# Designing a nanobody against a Cutaneotrichosporon F5/8 type C domain-containing protein

Target sequence: MDQDLIPAGTTVHVPHTLVGTRRLSMLNDDDAGWTSTSTPTWINLRFPAPITASRIAITFHGGFVATSIILSASKKLAKVFPEDVNRRQVFQFPKTEMETLKLEMPGSTDNQGRITVYRVEVLE

Starting nanobody, numbered sequentially along the chain: QVKLEESGGGLVQAGGSLRLSCAASGRTSSIDNMGWFRQTPGKERELVAAILVDSGRTHYADSVKGRFTISRDNAKSTVYLQMNSLKPEDTAVYYCAARDPVTERDYWGPGTQVTVSS

Computed backbone of the complex, before any changes:
């Protein structure tokens, strides 16, 4: 069973947030979510202490899904390609000890460049 | 320190048009996007349209694309929602909202009622 390793005190950083949505919603099971204003965009998670993980789970809103994600910590970990669905999706990367995890998202399935993220989890 | 005030709501027959206005006053210089939301009783507010201040790029809910147009008067810090081909399901309280990325705060107007009769 998947256990979310994201510690309390983790901060979320994004370049822009569409009015009416909230960046911290992606760490909670919060229906509001976070929506970008454009692409390219990114999400950077900063952990208060190092964690060791090998998978990330992401829940998007279908129609507003990143067409690719470049995952990195101190170095690039993986490039992954989400499906355009509402369902929670899990992606693997090499087992890595990290203090940060960055998701770069250069494009969206939305032709206006929006990406909506309801939840991010980091897994062992 | 940002005040938003909507106007232009009212009663209209299906197929008709309305134009909503939202005047922003106060410390508006850091606002980077504004939008219109609507809410019916018992439901959560939903985004109708948004506009990015710097680029003028617009976003629309699927349910209003092709019927509603958001625009902004650069000189007056005023945002408009032109609503055409109105349907009874467009009946709601419409709220203007603005995002200040410096304080990470959203500002909201008190809302204006739009009622579309069949």
């Amino acid at each position: 069973m998947d256990q979310d390793l994201i510690p309390a005190g983790t901060t979320v950083h994004v370049p822009h947030t569409l009015v009416g949505t909230r960046r911290l919603s992606m760490l909670n099971d919060d229906d509001a979510g976070w929506t970008s204003t454009s692409t390219p965009t990114w999400i950077n998670l900063r952990f208060p202490a190092p964690i060791t993980a090998s998978r990330i789970a992401i829940t998007f809103h279908g129609g507003f899904v990143a067409t690719s994600i470049i995952l990195s910590a101190s170095k690039k970990l993986a490039k992954v390609f989400p499906e355009d669905v509402n369902r929670r999706q899990v992606f693997q990367f090499p087992k890595t000890e990290m203090e940060t995890l960055k998701l770069e998202m250069p494009g969206s399935t939305d032709n206006q460049g929006r990406i909506t993220v309801y939840r991010v989890e980091v897994l062992e | 320190q940002v005040k938003l005030e909507e106007s232009g709501g009212g009663l209209v027959q299906a197929g008709g048009s309305l134009r909503l206005s939202c005047a922003a006053s106060g410390r508006t210089s850091s606002i980077d996007n504004m939008g219109w939301f609507r809410q019916t009783p018992g439901k959560e507010r939903e985004l109708v349209a948004a506009i990015l201040v710097d680029s003028g790029r617009t976003h629309y809910a699927d349910s209003v694309k092709g019927r509603f147009t958001i625009s902004r008067d650069n000189a007056k810090s005023t945002v408009y929602l032109q609503m055409n081909s109105l349907k009874p399901e467009d009946t709601a309280v419409y709220y203007c909202a603005a995002r200040d990325p410096v304080t990470e705060r959203d500002y909201w107007g008190p809302g204006t009622q739009v009622t579309v009769s069949s």

All structures and binding outcomes here are computational predictions, and none has been measured.

## 1. What happens when D32Q, H59D and A98F arrive together?

The variant carrying D32Q, H59D and A98F ranks far worse than the starting design, and the model cannot place it reliably on the target. The binder's His59, in CDR2, had hydrogen-bonded to the target's Thr37 backbone and Arg114 while resting against Gln112 and Arg114. Binder residues Asp32 and Ala98 only grazed the target. Losing the histidine may matter, but the three mutations cannot be separated.

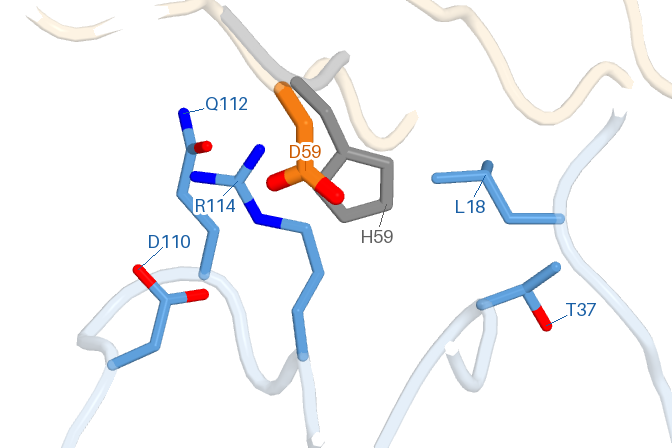
H59D laid onto the earlier pose near the target's Thr37, Gln112 and Arg114, with the old side chain gray, the new one orange and target residues blue. The close-ups each come from a single predicted structure, whose polar contacts are dashed; some don't hold up in repeat predictions, and the text doesn't count them.

## 2. How does D106N fare in CDR3?

D106N improves predicted binding and becomes the incumbent, the design to beat. The binder's Asp106 touched the target's Val19 and hydrogen-bonded to the Gly20 backbone. Asn106 sits against Gly20 and bonds to the backbones of both Gly20 and Thr21. An amide can donate hydrogen bonds as well as accept them, which probably suits this exposed backbone. Elsewhere, the binder's Tyr60 gains a backbone bond to the target's Gln112, while His59 loses its bond to Arg114.

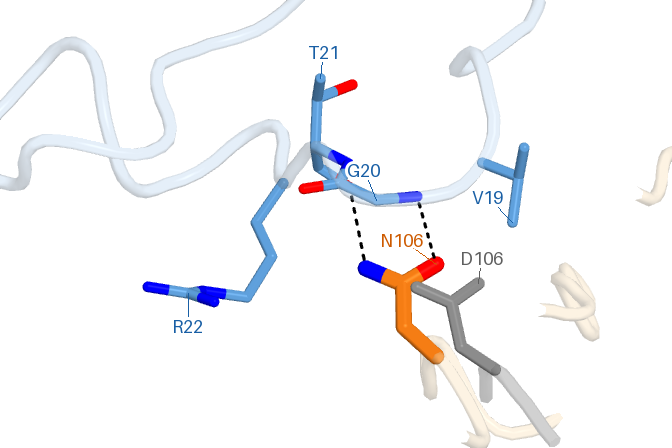
D106N beside the target's Val19, Gly20, Thr21 and Arg22.

## 3. What does N33S do in CDR1?

N33S underperforms the incumbent in silico. The binder's Asn33 hydrogen-bonds to the backbone of the target's Thr17 and Val19 and nestles against Leu18 and Val19. Ser33 only brushes Thr17 and Val19, apparently too short to do the same job.

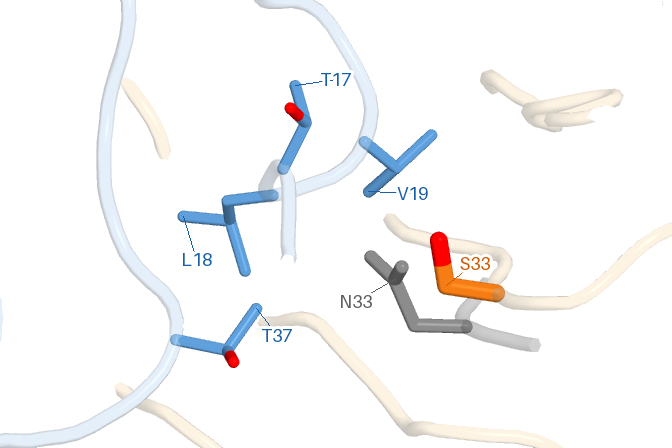
N33S with the target's Thr17, Leu18, Val19 and Thr37.

## 4. How do A97K and E104W work as a pair?

A97K with E104W ranks far worse, yielding no dependable model of the complex. Tryptophan cannot reproduce the salt bridge from the binder's Glu104 to the target's Arg23. Lysine, meanwhile, puts a long, charged chain where Ala97 skimmed the target's Val19. Either could be responsible.

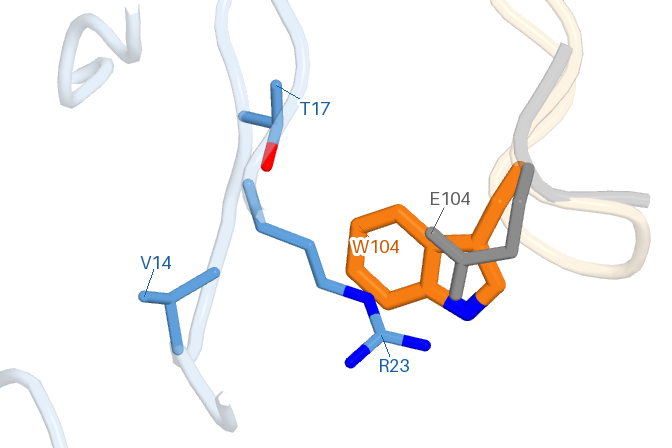
E104W overlaid on the earlier pose, with the target's Val14, Thr17 and Arg23.

## 5. What is the effect of N106I?

N106I sharply reduces predicted binding and leaves the nanobody's placement uncertain. Isoleucine is close to asparagine in size, but its side chain cannot hydrogen-bond to the target's Gly20 and Thr21 backbone. Binder position 106 seems to need a polar group.

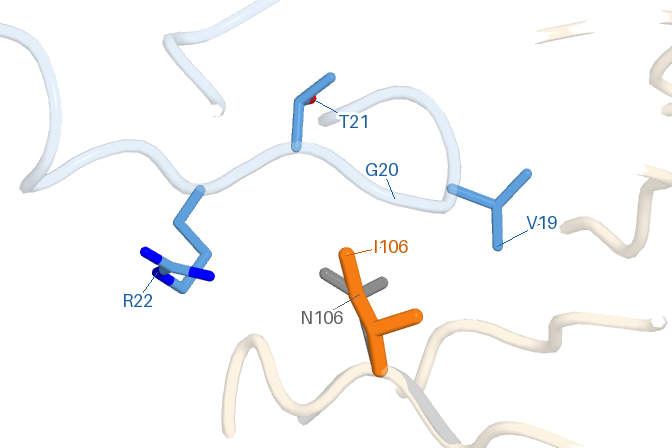
N106I superimposed on the earlier pose beside the target's Val19 to Arg22.

## 6. Where do R99A and N106D take the design?

Together, R99A and N106D are expected to reduce affinity greatly. The binder's Arg99 lay against the target's Thr17 and Val19 and bonded to the Thr21 backbone, whereas Ala99 keeps only the Val19 contact. Asp106 bonds to Gly20 alone, so both links to Thr21 disappear. The binder's Tyr60 also loses its backbone bonds to the target's Gln112 and Arg114. Aspartate at 106 has already ranked below asparagine, but alanine's share of the drop is not isolated.

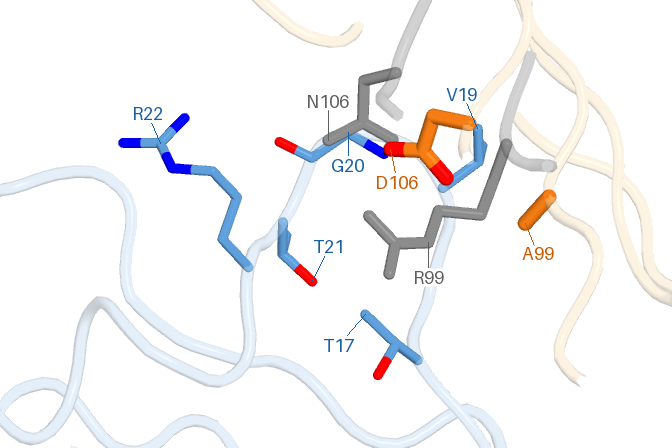
R99A and N106D near the target's Thr17, Val19, Gly20 and Thr21.

## 7. What does one methylene change in E104D?

E104D ranks better and takes over as the incumbent. The binder's Glu104 offered just a salt bridge to the target's Arg23. Asp104 keeps it, settles against Arg22 and Arg23, bonds to the backbone of Arg23 and Leu24, and uses its own backbone to bond to Arg22.

Those two target residues, Arg23 and Leu24, lie in a helix, and the shorter side chain plausibly holds its carboxylate where it can meet both backbone and positive charge. The binder's Arg99 also gains a bond to the target's Thr17 backbone.

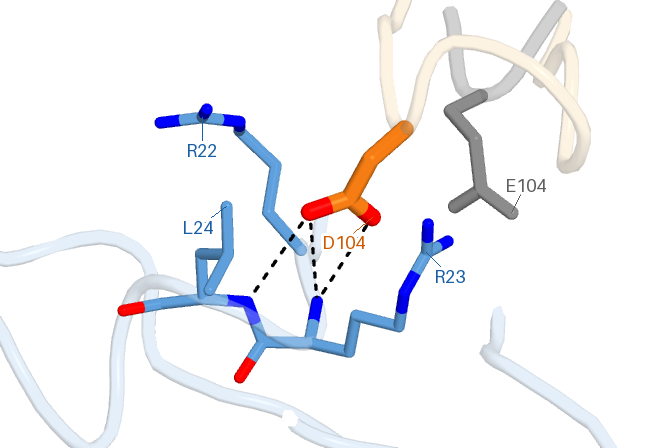
E104D with the target's Arg22, Arg23 and Leu24.

## 8. How does the binder respond to G35S?

Predicted binding is much reduced by G35S, and no trustworthy pose emerges. The binder's Gly35 makes only glancing contact with the target's Val19, so lost contacts do not explain this. Having no side chain, glycine may leave room that Val19 or the nanobody's own fold needs.

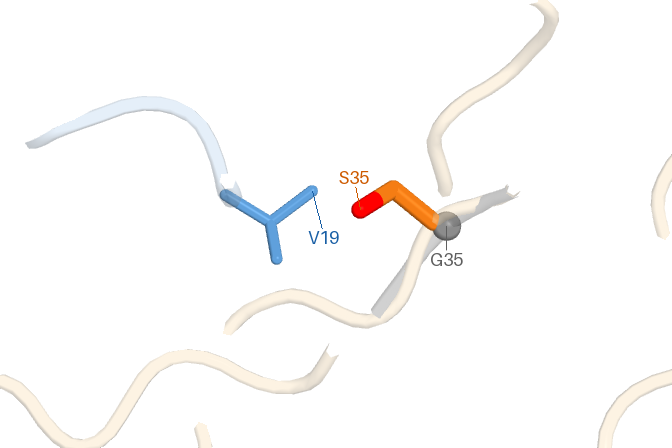
G35S laid onto the earlier pose next to the target's Val19.

## 9. What follows from D104L?

D104L underperforms by a wide margin, with no reliable docking. Leucine branches like aspartate but offers neither a charge for the target's Arg23 nor acceptors for the backbone of Arg23 and Leu24. Since both aspartate and glutamate give workable models, the carboxylate is probably what matters at binder position 104.

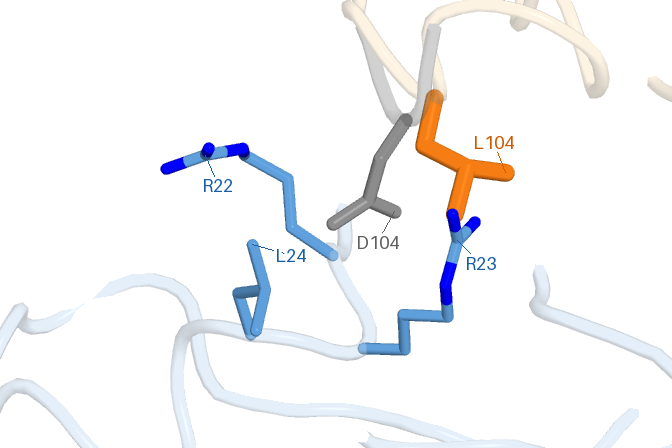
D104L overlaid on the earlier pose with the target's Arg22, Arg23 and Leu24.

## 10. What do N33R, M34W and T58Q add up to?

The combination of N33R, M34W and T58Q ranks far below the incumbent, and its binding mode is unresolved. Arginine replaces the binder's Asn33, which fitted closely against the target's Thr17 to Val19. Met34 and Thr58 had only marginal contact with the target's Val19 and Gln112, respectively. Crowding in CDR1 is a reasonable guess, though no single mutation can be blamed.

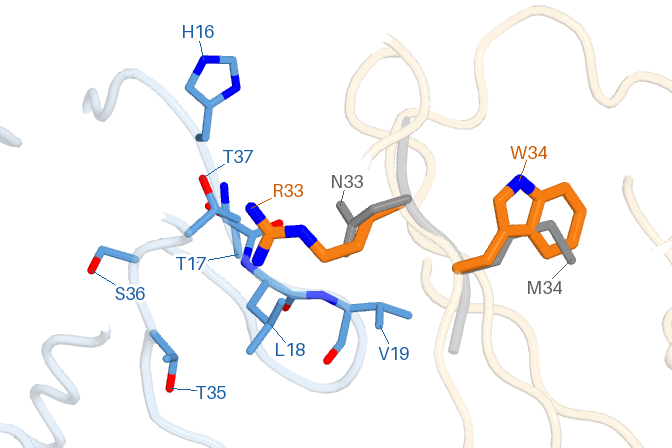
N33R and M34W on the earlier pose, near the target's His16 to Val19 and Thr35 to Thr37.

## 11. How do L52I, D54H and R99Y perform?

L52I, D54H and R99Y together outperform the incumbent, and all three are carried forward. In the binder's CDR2, Ile52 touches the target's Thr37 as leucine did, and His54, like the aspartate before it, has no stable contact.

The clearest change is at binder position 99. Arginine bonded to the target's Thr17 and Thr21 backbone but held a positive charge near Arg23. Tyrosine gives up those bonds, still covers Thr17 and Val19, and hydrogen-bonds to Arg23. Relieving the repulsion may outweigh these losses and others at the binder's His59 and Tyr60, although the gain belongs to the trio.

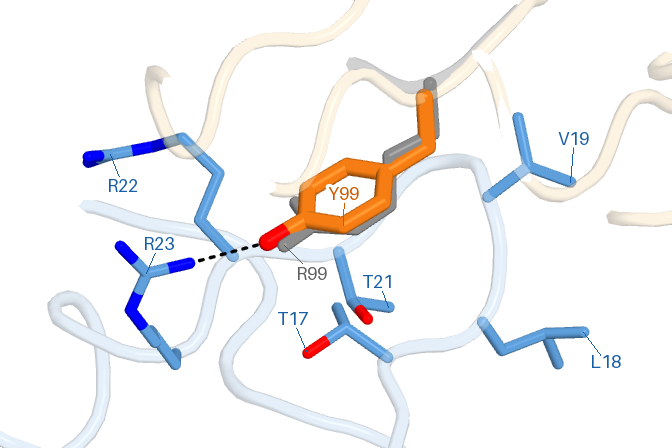
R99Y among the target's Thr17, Val19, Thr21 and Arg23.

## 12. What does Y99L reveal?

Y99L is expected to reduce affinity substantially. The binder's Leu99 still rests against the target's Thr17 and Val19 but loses the hydrogen bond to Arg23. A new salt bridge from the binder's Asp104 to the target's Arg22 does not compensate. Hydrophobic contact alone appears insufficient: tyrosine and arginine both pair a long reach with a polar tip.

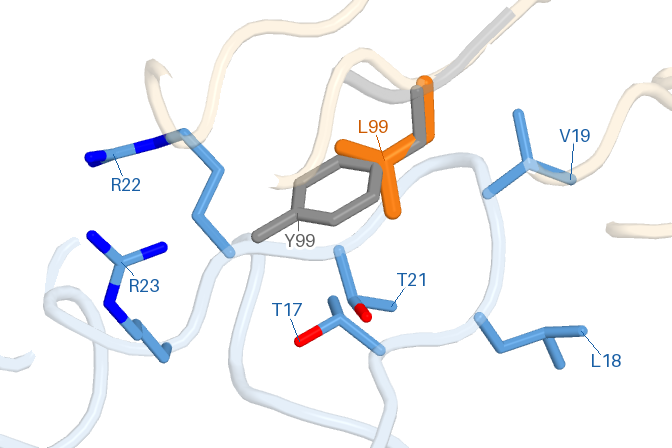
Y99L with the target's Thr17, Val19 and Arg23.

## 13. What comes of G35D with I52L?

With G35D and I52L, the variant ranks far worse and finds no convincing position on the target. Leucine at binder position 52 contacted the target's Thr37 in earlier incumbents, so suspicion falls on Asp35. A charged side chain beside the target's hydrophobic Val19 would plausibly be unwelcome where even serine fares badly.

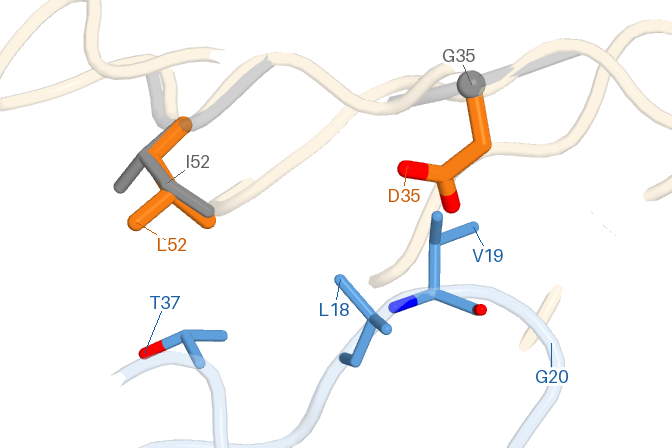
G35D and I52L laid onto the earlier pose near the target's Val19 and Thr37.

## 14. How do T58S, A97I and N106Y compare with the incumbent?

T58S, A97I and N106Y greatly reduce predicted binding, leaving the complex poorly defined. The binder's Thr58 and Ala97 had only light contact with the target's Gln112 and Val19, respectively. Tyrosine removes the compact amide that bonded to the target's Gly20 and Thr21. That fits the N106I result, but added bulk at 97 could also contribute.

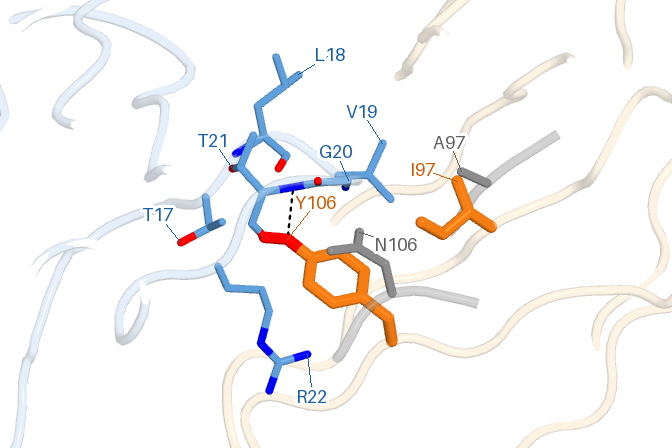
N106Y and A97I with the target's Thr17 to Arg22.

## 15. What happens with N33M and R57L?

The N33M and R57L variant falls far behind in silico, without a credible pose. Methionine cannot replace the hydrogen bonds from the binder's Asn33 to the target's Thr17 and Val19 backbone. The binder's Arg57 only skimmed the target's Thr37, making position 33 the likelier cause, though this is unproven.

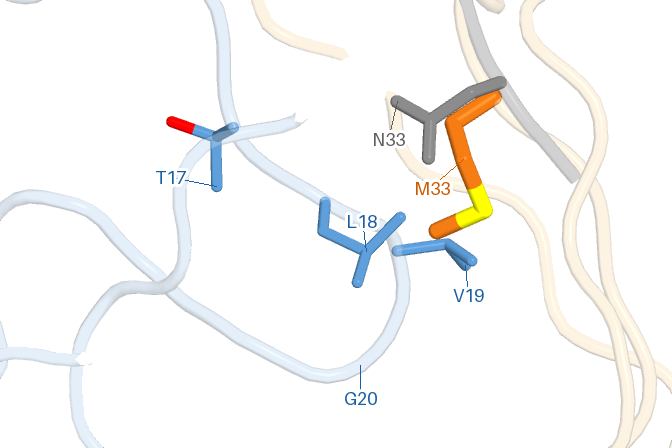
N33M superimposed on the earlier pose beside the target's Thr17 to Gly20.

## 16. What do V53W and S55D do in CDR2?

V53W with S55D is expected to enhance affinity, and this variant becomes the incumbent. Neither binder position holds a consistent target contact before or after. Their neighbors change instead: His54 now rests against and hydrogen-bonds to the target's His16, and Arg57 meets the target's Ser38. The pair may reposition the loop, but which mutation does so is unknown.

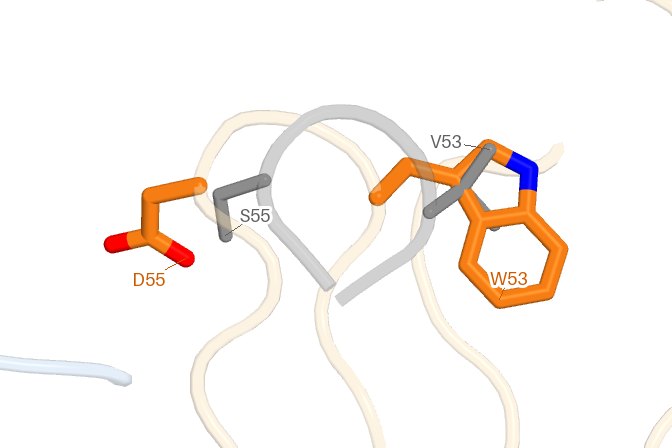
V53W and S55D, with no target residue close enough to be drawn.

## 17. How does the set N33T, Y99N and P101I rank?

N33T, Y99N and P101I rank worse as a set. The binder's Thr33 keeps the backbone bonds to the target's Thr17 and Val19 but loses the close fit against Leu18 and Val19. Asn99 trades the bond to the target's Arg23 for one to the Thr21 backbone, and Ile101 preserves proline's backbone bond to Arg23. The binder's Asp32 picks up the target's His16 and Thr17, while His54 and Arg57 lose His16 and Ser38. Several of these shifts could contribute.

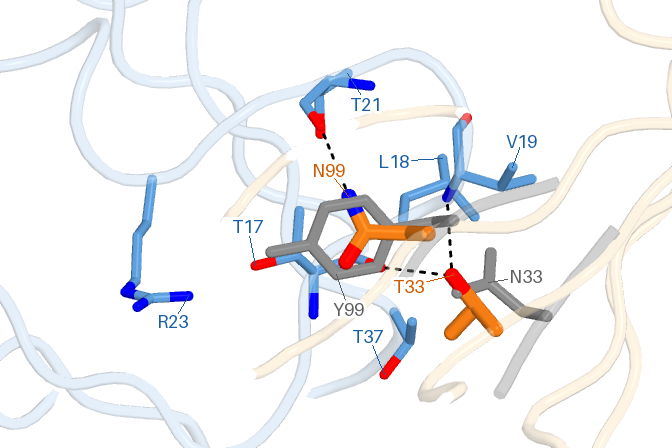
N33T and Y99N near the target's Thr17, Val19, Thr21 and Arg23.

## 18. What is the result of G35I, Y99N and P101E?

Predicted binding drops steeply with G35I, Y99N and P101E, and the pose becomes unreliable. The binder's Tyr99 and Pro101 had both bonded to the target's Arg23. Asn99 still allowed a modelled complex in the previous variant, which points toward Ile35 crowding the target's Val19, although Glu101 cannot be excluded.

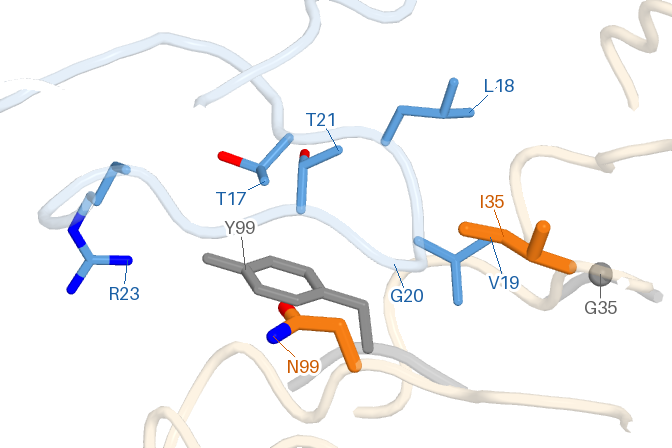
G35I and Y99N overlaid on the earlier pose near the target's Val19 and Arg23.

## What does this target want from a binder?

The best design is variant 16, which carries L52I, V53W, D54H, S55D, R99Y, E104D and D106N. It ranks far better than the start and has a confidently predicted interface.

Its sequence is: QVKLEESGGGLVQAGGSLRLSCAASGRTSSIDNMGWFRQTPGKERELVAAIIWHDGRTHYADSVKGRFTISRDNAKSTVYLQMNSLKPEDTAVYYCAAYDPVTDRNYWGPGTQVTVSS

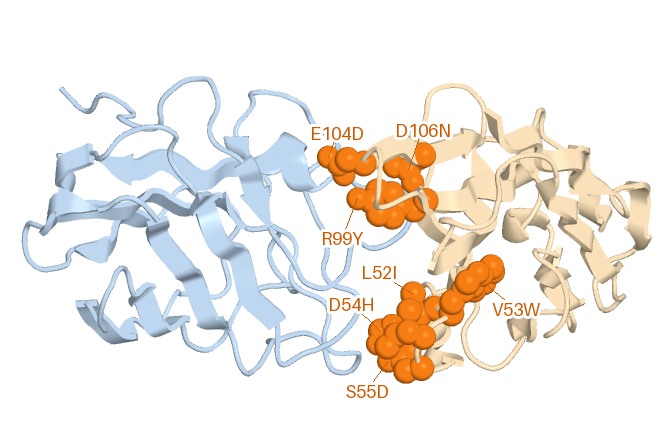
The final complex, with the target pale blue, the binder pale orange and side chains that differ from the start as orange spheres.

The predictions favor a binder that follows the target's His16 to Leu24, pairing compact polar side chains with its backbone. Binder residues Asn33 and Asn106 do this along the loop, while framework residues Phe37 and Trp108 cover the target's Val19 and Gly20. For the target's Arg23, the preferred partners are a short acid at 104 and a tyrosine at 99, whose ring also lies against Thr17 and Val19.

The binder's CDR2 region supplies further contacts: Ile52 meets the target's Thr37, His54 meets His16, Arg57 meets Ser38, and His59 and Tyr60 engage the patch around Gln112. Trp53 and Asp55 seem to help indirectly.

The predictions disfavor hydrophobic replacements at binder positions 104 and 106, leucine at 99, and shortening Asn33 to serine. Position 35 is best left as glycine, since every variant with a side chain there ranks far worse.